Q: The target is Vav-3, with this sequence: GSSGSSGMEPWKQCAQWLIHCKVLPTNHRVTWDSAQVFDLAQTLRDGVLLCQLLNNLRAHSINLKEINLRPQMSQFLCLKNIRTFLTACCETFGMRKSELFEAFDLFDVRDFGKVIETLSRLSRTPIALATGIRPFPSGPSSG

The starting minibinder is: VDELEEIFEEYFDEFMAKYYKKNLSEDELFRAFLKRLGIKDPTPEVRRLFERYFRYYERRRRRLERQFGQ

Structure prediction before any mutation:
Amino acid sequence: GSSGSSGMEPWKQCAQWLIHCKVLPTNHRVTWDSAQVFDLAQTLRDGVLLCQLLNNLRAHSINLKEINLRPQMSQFLCLKNIRTFLTACCETFGMRKSELFEAFDLFDVRDFGKVIETLSRLSRTPIALATGIRPFPSGPSSG
Amino acid sequence: VDELEEIFEEYFDEFMAKYYKKNLSEDELFRAFLKRLGIKDPTPEVRRLFERYFRYYERRRRRLERQFGQ
């Protein structure tokens, strides 16, 4: 049989990794049998949890005064949060820009696969590995 | 106005997560949303805002389906 293809879907693995990083609770709706990948995209859309993720991986990675914890429907504030996350991925976690999604890939769902790939690569950075939390693999689209 | 948008930001996504898959029309979803929030006499702005949120939700959902489905 196909031994390399029996794992959980990458977006579900991403959600489990976020739970292990204490960004999401263990009973979050993205873990339900009825959950769809859209539920994860909506969960991350305002950028707040992504910024908190970085602080969970290394304290003080994001200056909380620079993010809006309640951006609500403001496109500007959500994009600002997302871009703050992306900048810190480069500046603090050592990722290259080619490894990062663009803000609208998440906010408008232009390429959510790239969002998952970015988080998978983040999970394998030296800082993230130092937490002891197992990284998760990206899907076969390494583009 | 800002108050109404804050209500939509707080409740709309959770509502759609529970109700979208029940094969309800947009109008049925709107009425269910009003009932869940306890809004009995909605202004026309409430319907227009619901329509704006619903269309954007559907656009993003269709984009994702194309990326992860057929």
């Amino acid at each position: 049989g196909s031994s390399g293809s029996s794992g959980m879907e990458p977006w579900k693995q991403c959600a489990q990794w976020l739970i292990h990083c204490k960004v999401l609770p263990t009973n979050h709706r993205v873990t339900w049998d009825s959950a769809q990948v859209f539920d994860l995209a909506q969960t991350l859309r305002d950028g707040v949890l992504l910024c908190q993720l970085l602080n969970n991986l290394r304290a003080h990675s994001i200056n909380l005064k620079e993010i809006n914890l309640r951006p609500q429907m403001s496109q500007f504030l959500c994009l600002k949060n997302i871009r703050t996350f992306l900048t810190a991925c480069c500046e603090t976690f050592g990722m290259r820009k080619s490894e990062l999604f663009e803000a609208f890939d998440l906010f408008d769902v232009r390429d959510f696969g790239k969002v998952i790939e970015t988080l998978s690569r983040l999970s394998r950075t030296p800082i993230a590995l130092a937490t002891g939390i197992r990284p998760f693999p990206s899907g076969p689209s390494s583009g | 106005v800002d108050e109404l948008e804050e209500i939509f930001e707080e409740y709309f996504d959770e509502f759609m997560a529970k109700y979208y898959k029940k094969n309800l029309s947009e109008d049925e979803l709107f009425r269910a949303f009003l009932k869940r929030l306890g809004i009995k006499d909605p202004t026309p702005e409430v319907r227009r805002l619901f329509e704006r949120y619903f269309r954007y939700y559907e656009r993003r959902r269709r984009r994702l389906e194309r990326q992860f489905g057929q």

A: All structures and outcomes here are computed predictions, not measurements.

Q: The first design is E5R+E9G+L64F. Binder Glu5 has no steady contact, Glu9 touches target Gln72 and Met73, and Leu64 sits against target Val37, Phe38, Val109 and Phe112. Does the modelled complex tighten or loosen?

A: It loosens, so the starting design remains our template. No reliable pose emerges. Phenylalanine may crowd the hydrophobic patch, or glycine may destabilize helix 1.

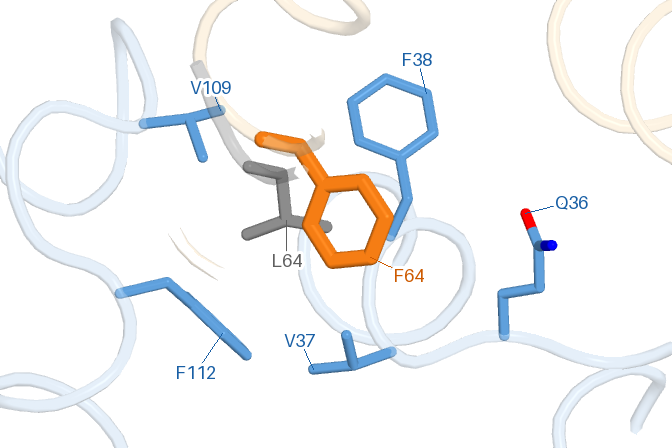
L64F beside target Val37, Phe38, Val109 and Phe112, with the old side chain gray, the new one orange and target residues blue. Here and below, any dashes link polar atoms that lie close in one sampled model; the discussion ignores those that don't recur across predictions.

Q: Binder Tyr57 touches target Phe38, Gln67 hydrogen-bonds to the target backbone at Val109, Arg110 and Phe112, and Phe68 meets target Val37, Phe112 and Ile116. Is Y57F+Q67L+F68K an upgrade?

A: No, it's a large predicted downgrade, with uncertain placement. Plausibly, leucine cannot replace glutamine's hydrogen bonds, and lysine's charge suits a greasy patch poorly.

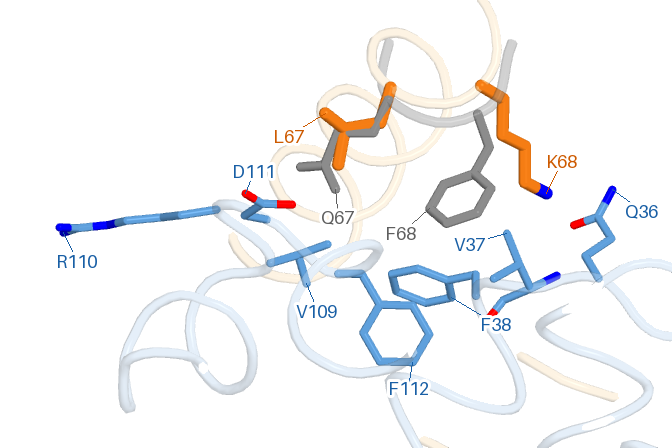
Q67L+F68K overlaid on the earlier pose, near target Val37, Val109, Arg110 and Phe112.

Q: Does E9L alone, facing target Gln72 and Met73, leave binding unchanged?

A: Yes, predicted binding is about the same, so the template stays. Leu9 keeps only the Met73 contact, suggesting that the glutamate's charge is dispensable.

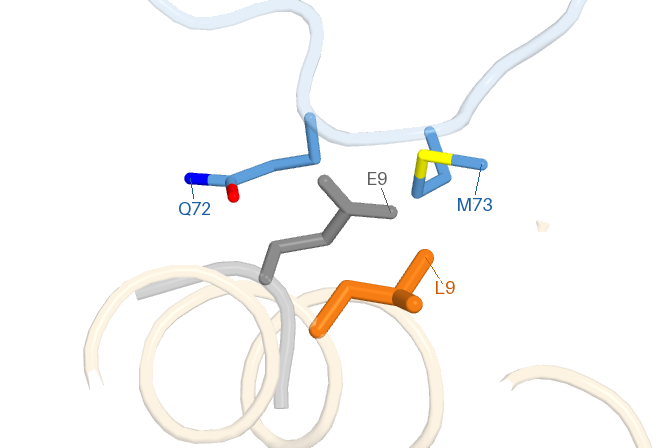
E9L beside target Gln72 and Met73.

Q: E9W+Y57V+Q67K changes that glutamate, the tyrosine on target Phe38 and the backbone-binding glutamine. Is the binder less effective?

A: Yes, less effective in the model. Trp9 adds contact with target Arg45 and Val57 still reaches Phe38, but Lys67 bonds only to Arg110's backbone. Binder Asp13 and Tyr56 also lose hydrogen bonds, so polar losses may outweigh the added packing.

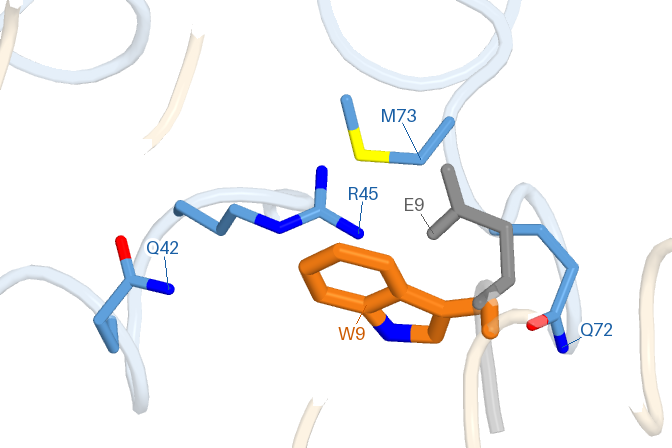
E9W beside target Arg45, Gln72 and Met73.

Q: Binder Glu5, Ala17 and Lys21 have no steady target partners. What would you expect from E5Q+A17K+K21F?

A: Expect roughly unchanged binding. Phe21 meets target Gln36, and Lys17 makes a backbone hydrogen bond with target Arg29, though their like charges may offset the gain.

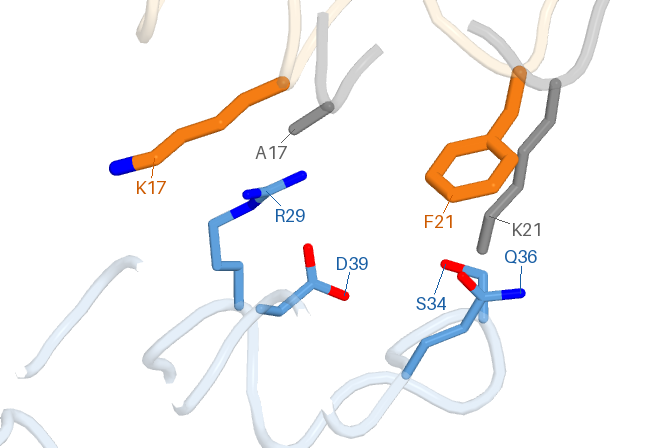
A17K+K21F near target Arg29 and Gln36.

Q: Does Y57R, replacing the ring against target Phe38, tighten or loosen the complex?

A: Neither; modelled binding is similar. Arg57 still lies against Phe38. A new salt bridge from binder Arg59 to target Asp108 may balance hydrogen bonds lost by binder Asp13 and Tyr56.

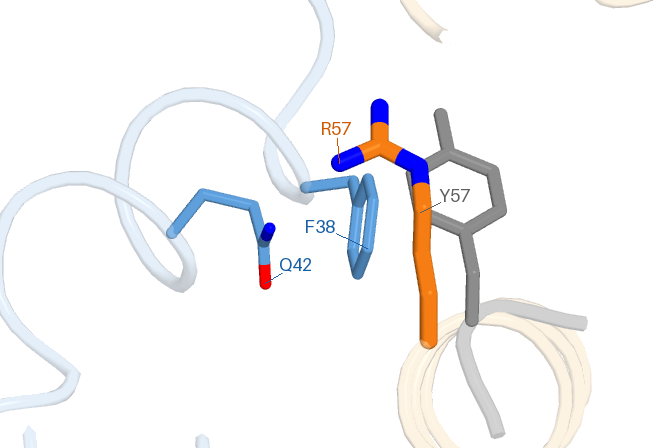
Y57R near target Phe38 and Gln42.

Q: E5L+R61W+Q67I replaces the unengaged Glu5, the backbone-binding Gln67, and Arg61, which bonds to target Gln36 and touches Phe38. Is it an upgrade?

A: No, it's a steep predicted downgrade, without a dependable pose. Isoleucine's side chain cannot hydrogen-bond, a plausible cause, though the bulky tryptophan could contribute.

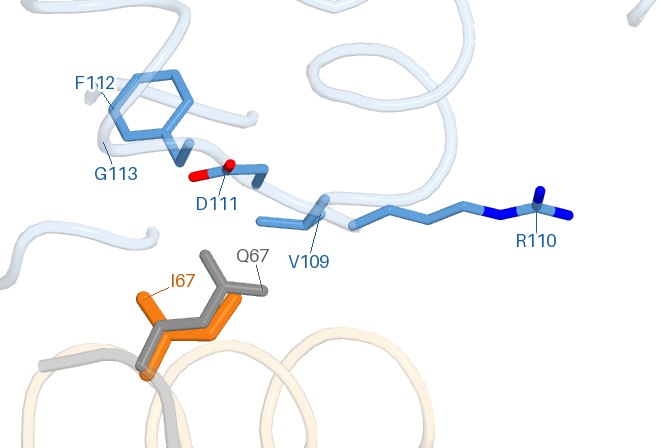
Q67I beside target Val109, Arg110 and Phe112.

Q: Does L64A, trimming the leucine against target Val37, Phe38, Val109 and Phe112, leave binding unchanged?

A: No, predicted binding goes up, and this becomes the template. Ala64 touches only Phe38, while binder Arg63, Phe68 and Gln70 gain contacts with target Val109, Trp11 and Gln36, respectively. Phe68 leaves Ile116. A smaller side chain may let helix 3 settle more snugly.

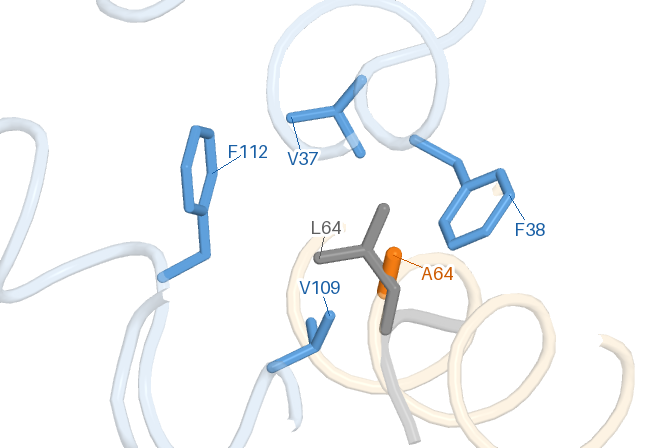
L64A among target Val37, Phe38, Val109 and Phe112.

Q: In this template, Asp13 bonds to target Gln42, Arg63 to target Asp108's backbone, and Gln67 to the backbone just beyond. Does D13M+R63I+Q67M render the binder less effective?

A: Yes, far less effective by prediction, and its position is unresolved. All three substitutions trade hydrogen-bonding groups for hydrophobic ones, possibly leaving target polar groups unsatisfied.

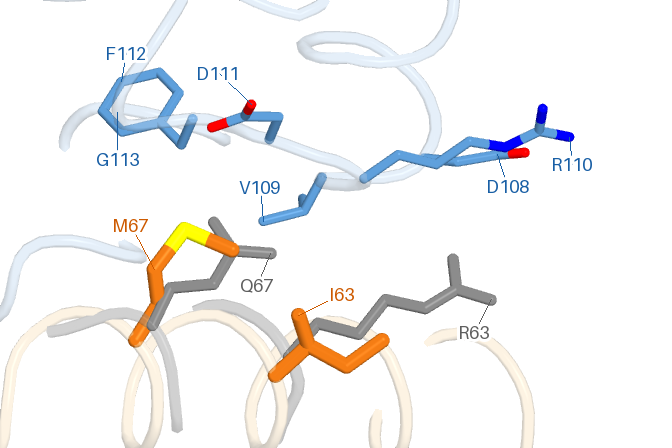
R63I+Q67M near target Asp108, Val109, Arg110 and Phe112.

Q: Binder Ala17 only grazes target Arg29. What would you expect from A17S?

A: Expect much the same binding, so it isn't kept. Serine also just brushes Arg29, its hydroxyl apparently adding little here.

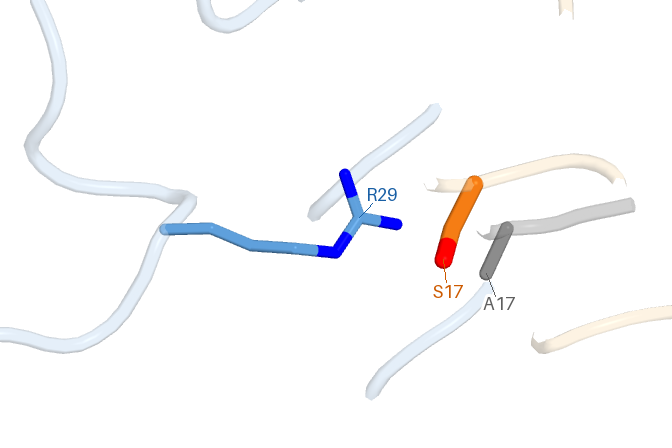
A17S near target Arg29.

Q: Binder Glu10 touches target Gln72, Gln67 holds the target backbone, and Phe68 now meets target Trp11, Val37 and Phe112. Does E10D+Q67R+F68N tighten or loosen the complex?

A: It loosens the modelled complex greatly, leaving no trustworthy contacts. Arginine may fit glutamine's site poorly, and asparagine lacks the ring's hydrophobic surface.

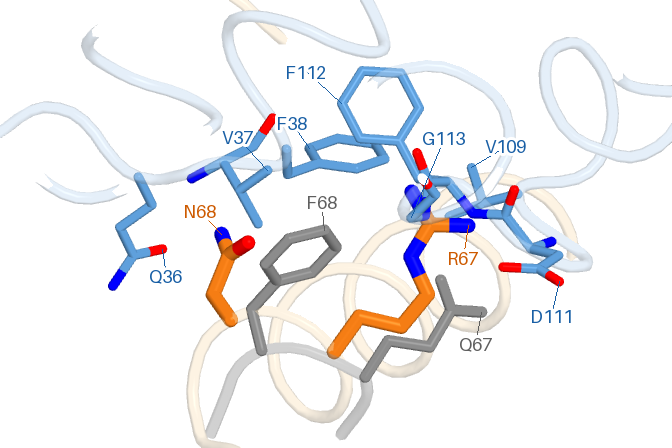
Q67R+F68N overlaid on the earlier pose, near target Val37, Val109 and Phe112.

Q: Binder Arg60 bonds to target Gln42 and lies against Phe38, Arg45, Asp108 and Val109. Binder Arg61 meets target Gln36 and Phe38, and Gln70 meets target Gln36 and Val37. Is R60M+R61K+Q70A an upgrade?

A: No, it's a major predicted downgrade. Lys61 keeps both partners, but Met60 loses Gln42 and Arg45, and Ala70 has no steady contact. Either loss could be responsible.

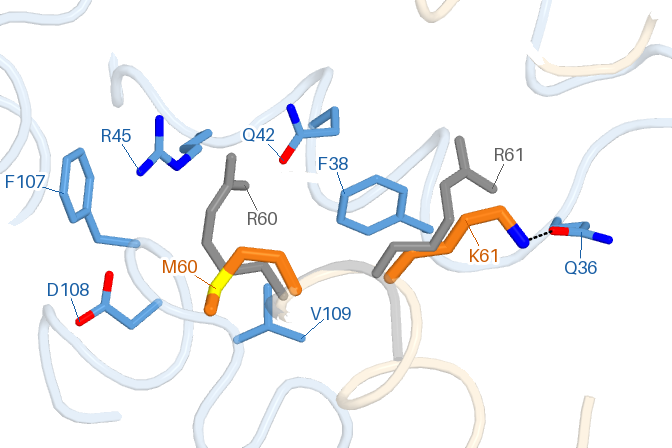
R60M+R61K near target Gln36, Phe38, Gln42 and Arg45.

Q: K22L+R60K+F68M alters Lys22, which skims target Gln36, along with Arg60 at target Gln42 and Phe68 on the hydrophobic patch. Is binding unchanged?

A: No, computed binding drops sharply, with no convincing pose. Lysine preserves charge, so arginine's forked tip may matter, but so may the missing ring at position 68.

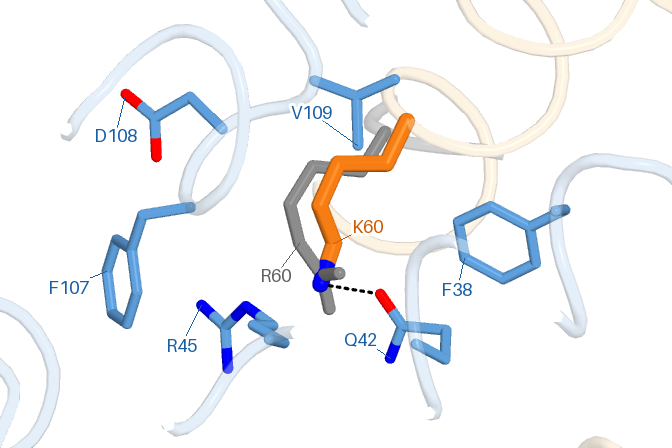
R60K among target Phe38, Gln42, Arg45 and Asp108.

Q: Binder Arg63 bonds to target Asp108's backbone and touches Val109. Does R63V render the binder less effective?

A: Yes, it is predicted to be less effective. Val63 loses the bond and hardly reaches Val109, suggesting that this position needs length and a hydrogen-bond donor.

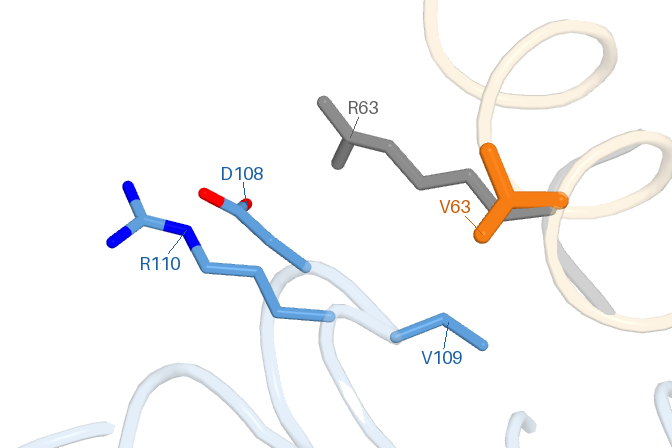
R63V beside target Asp108, Val109 and Arg110.

Q: What would you expect from Y57F+R63Y+Q70I, whose original residues contact target Phe38, Asp108 and Val37, respectively?

A: Expect much weaker binding. The pose is too uncertain to explain it, though losing Arg63 is already unfavorable with valine and probably contributes.

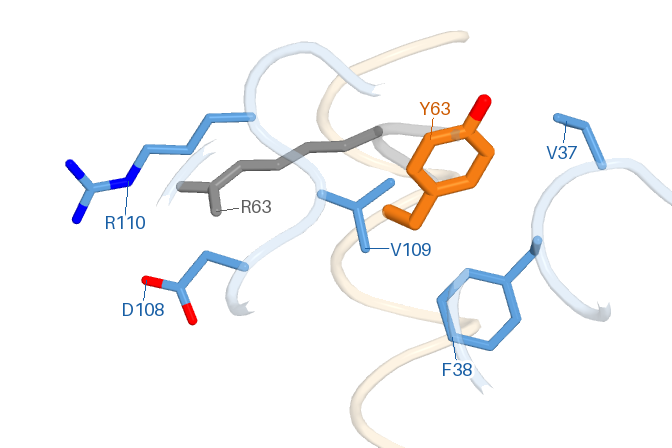
R63Y near target Asp108, Val109 and Arg110.

Q: Binder Glu9 touches target Met73, while Arg60 and Arg61 bond to target Gln42 and Gln36. Does E9D+R60E+R61H tighten or loosen the complex?

A: It loosens considerably in the model, with no settled arrangement. Glu60 might be repelled by target Asp108, and both arginines' packing against Phe38 may be lost.

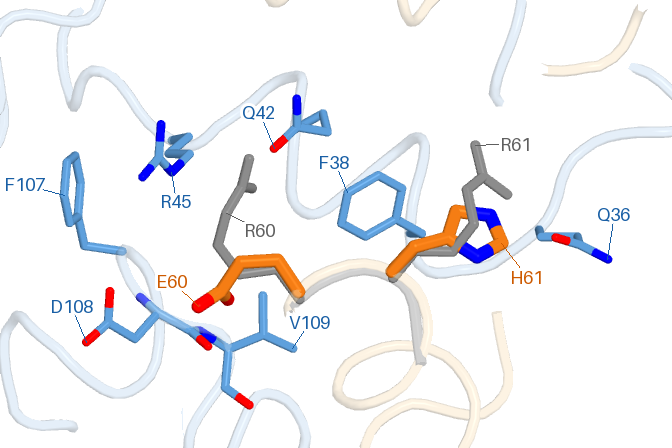
R60E+R61H overlaid on the earlier pose, near target Gln36, Phe38, Gln42 and Asp108.

Q: Binder Ala17 and Lys22 lightly brush target Arg29 and Gln36, and Tyr57 rests on target Phe38. Is A17S+K22M+Y57F an upgrade?

A: Yes, it's a predicted upgrade and the new template. Ser17 bonds to target Gln42, Phe57 keeps Phe38, and Met22 has no steady partner. Binder Tyr20 gains target Phe38 and Asp39, and Lys21 bonds to target Ser34's backbone, although binder Tyr56 and Arg61 lose bonds. Broader contact around helix 1 may explain the gain, which A17S alone does not deliver.

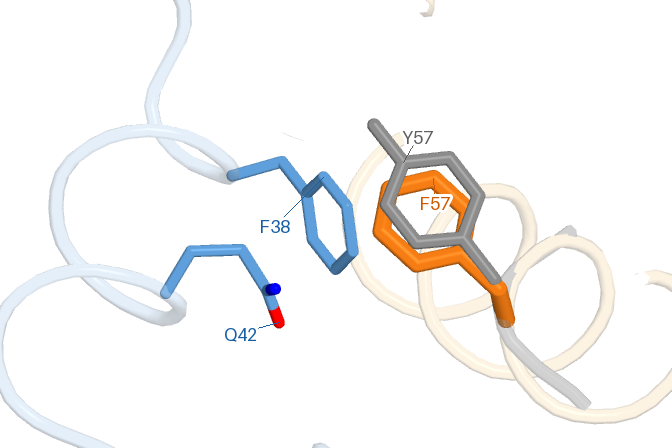
Y57F near target Phe38 and Gln42.

Q: Binder Glu9 now bonds to target Ser74's backbone, Glu10 touches target Gln72, and Leu37 in helix 2 has no steady target contact. Does E9L+E10M+L37V leave binding unchanged?

A: No, predicted binding goes up, and all three are kept. Leu9 grazes Gln72 and Met73, Met10 rests on Gln72, and binder Val37 stays unengaged. These contacts don't explain the improvement.

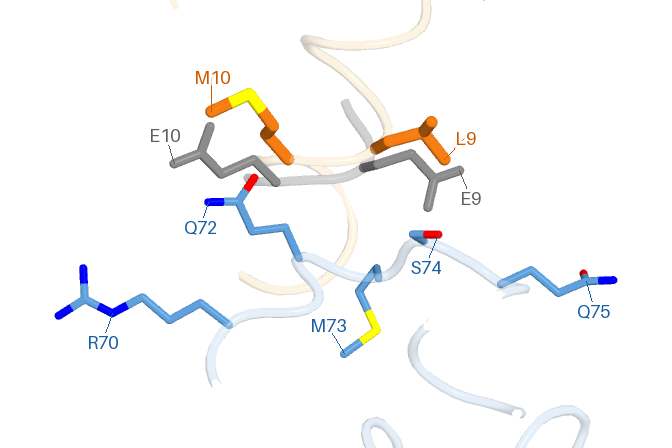
E9L+E10M near target Gln72, Met73 and Ser74.

Q: Which design is best overall?

A: The one carrying E9L+E10M+A17S+K22M+L37V+Y57F+L64A, with a confidently modelled interface and far better predicted binding than the start. Its sequence is: VDELEEIFLMYFDEFMSKYYKMNLSEDELFRAFLKRVGIKDPTPEVRRLFERYFRYFERRRRRAERQFGQ

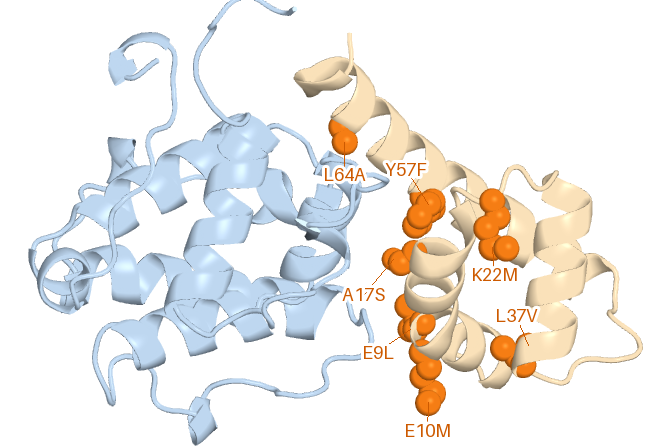
The final complex, with the target pale blue, the binder pale orange and side chains that differ from the start as orange spheres.

Q: What does this target want from a binder?

A: The predictions favor surrounding target Phe38 with binder Tyr20, Phe57, Arg60, Arg61 and a small Ala64, while aromatic Phe68 covers target Trp11, Val37 and Phe112.

They also favor polar anchors. Binder Arg63 and Gln67 hold the target backbone between Asp108 and Phe112, and Tyr56 bonds to target Arg45 and Asp108. Binder Asp13, Ser17 and Arg60 bond to target Gln42, while Asp13 and Lys21 form salt bridges with target Arg45 and Asp39.

Binder positions 9 and 57 tolerate some variety. Avoid bulk at 64 and a short hydrophobic residue at 63. Be wary of replacing Arg60, Gln67 or Phe68: every design doing so is predicted to bind less well, although none isolates those substitutions.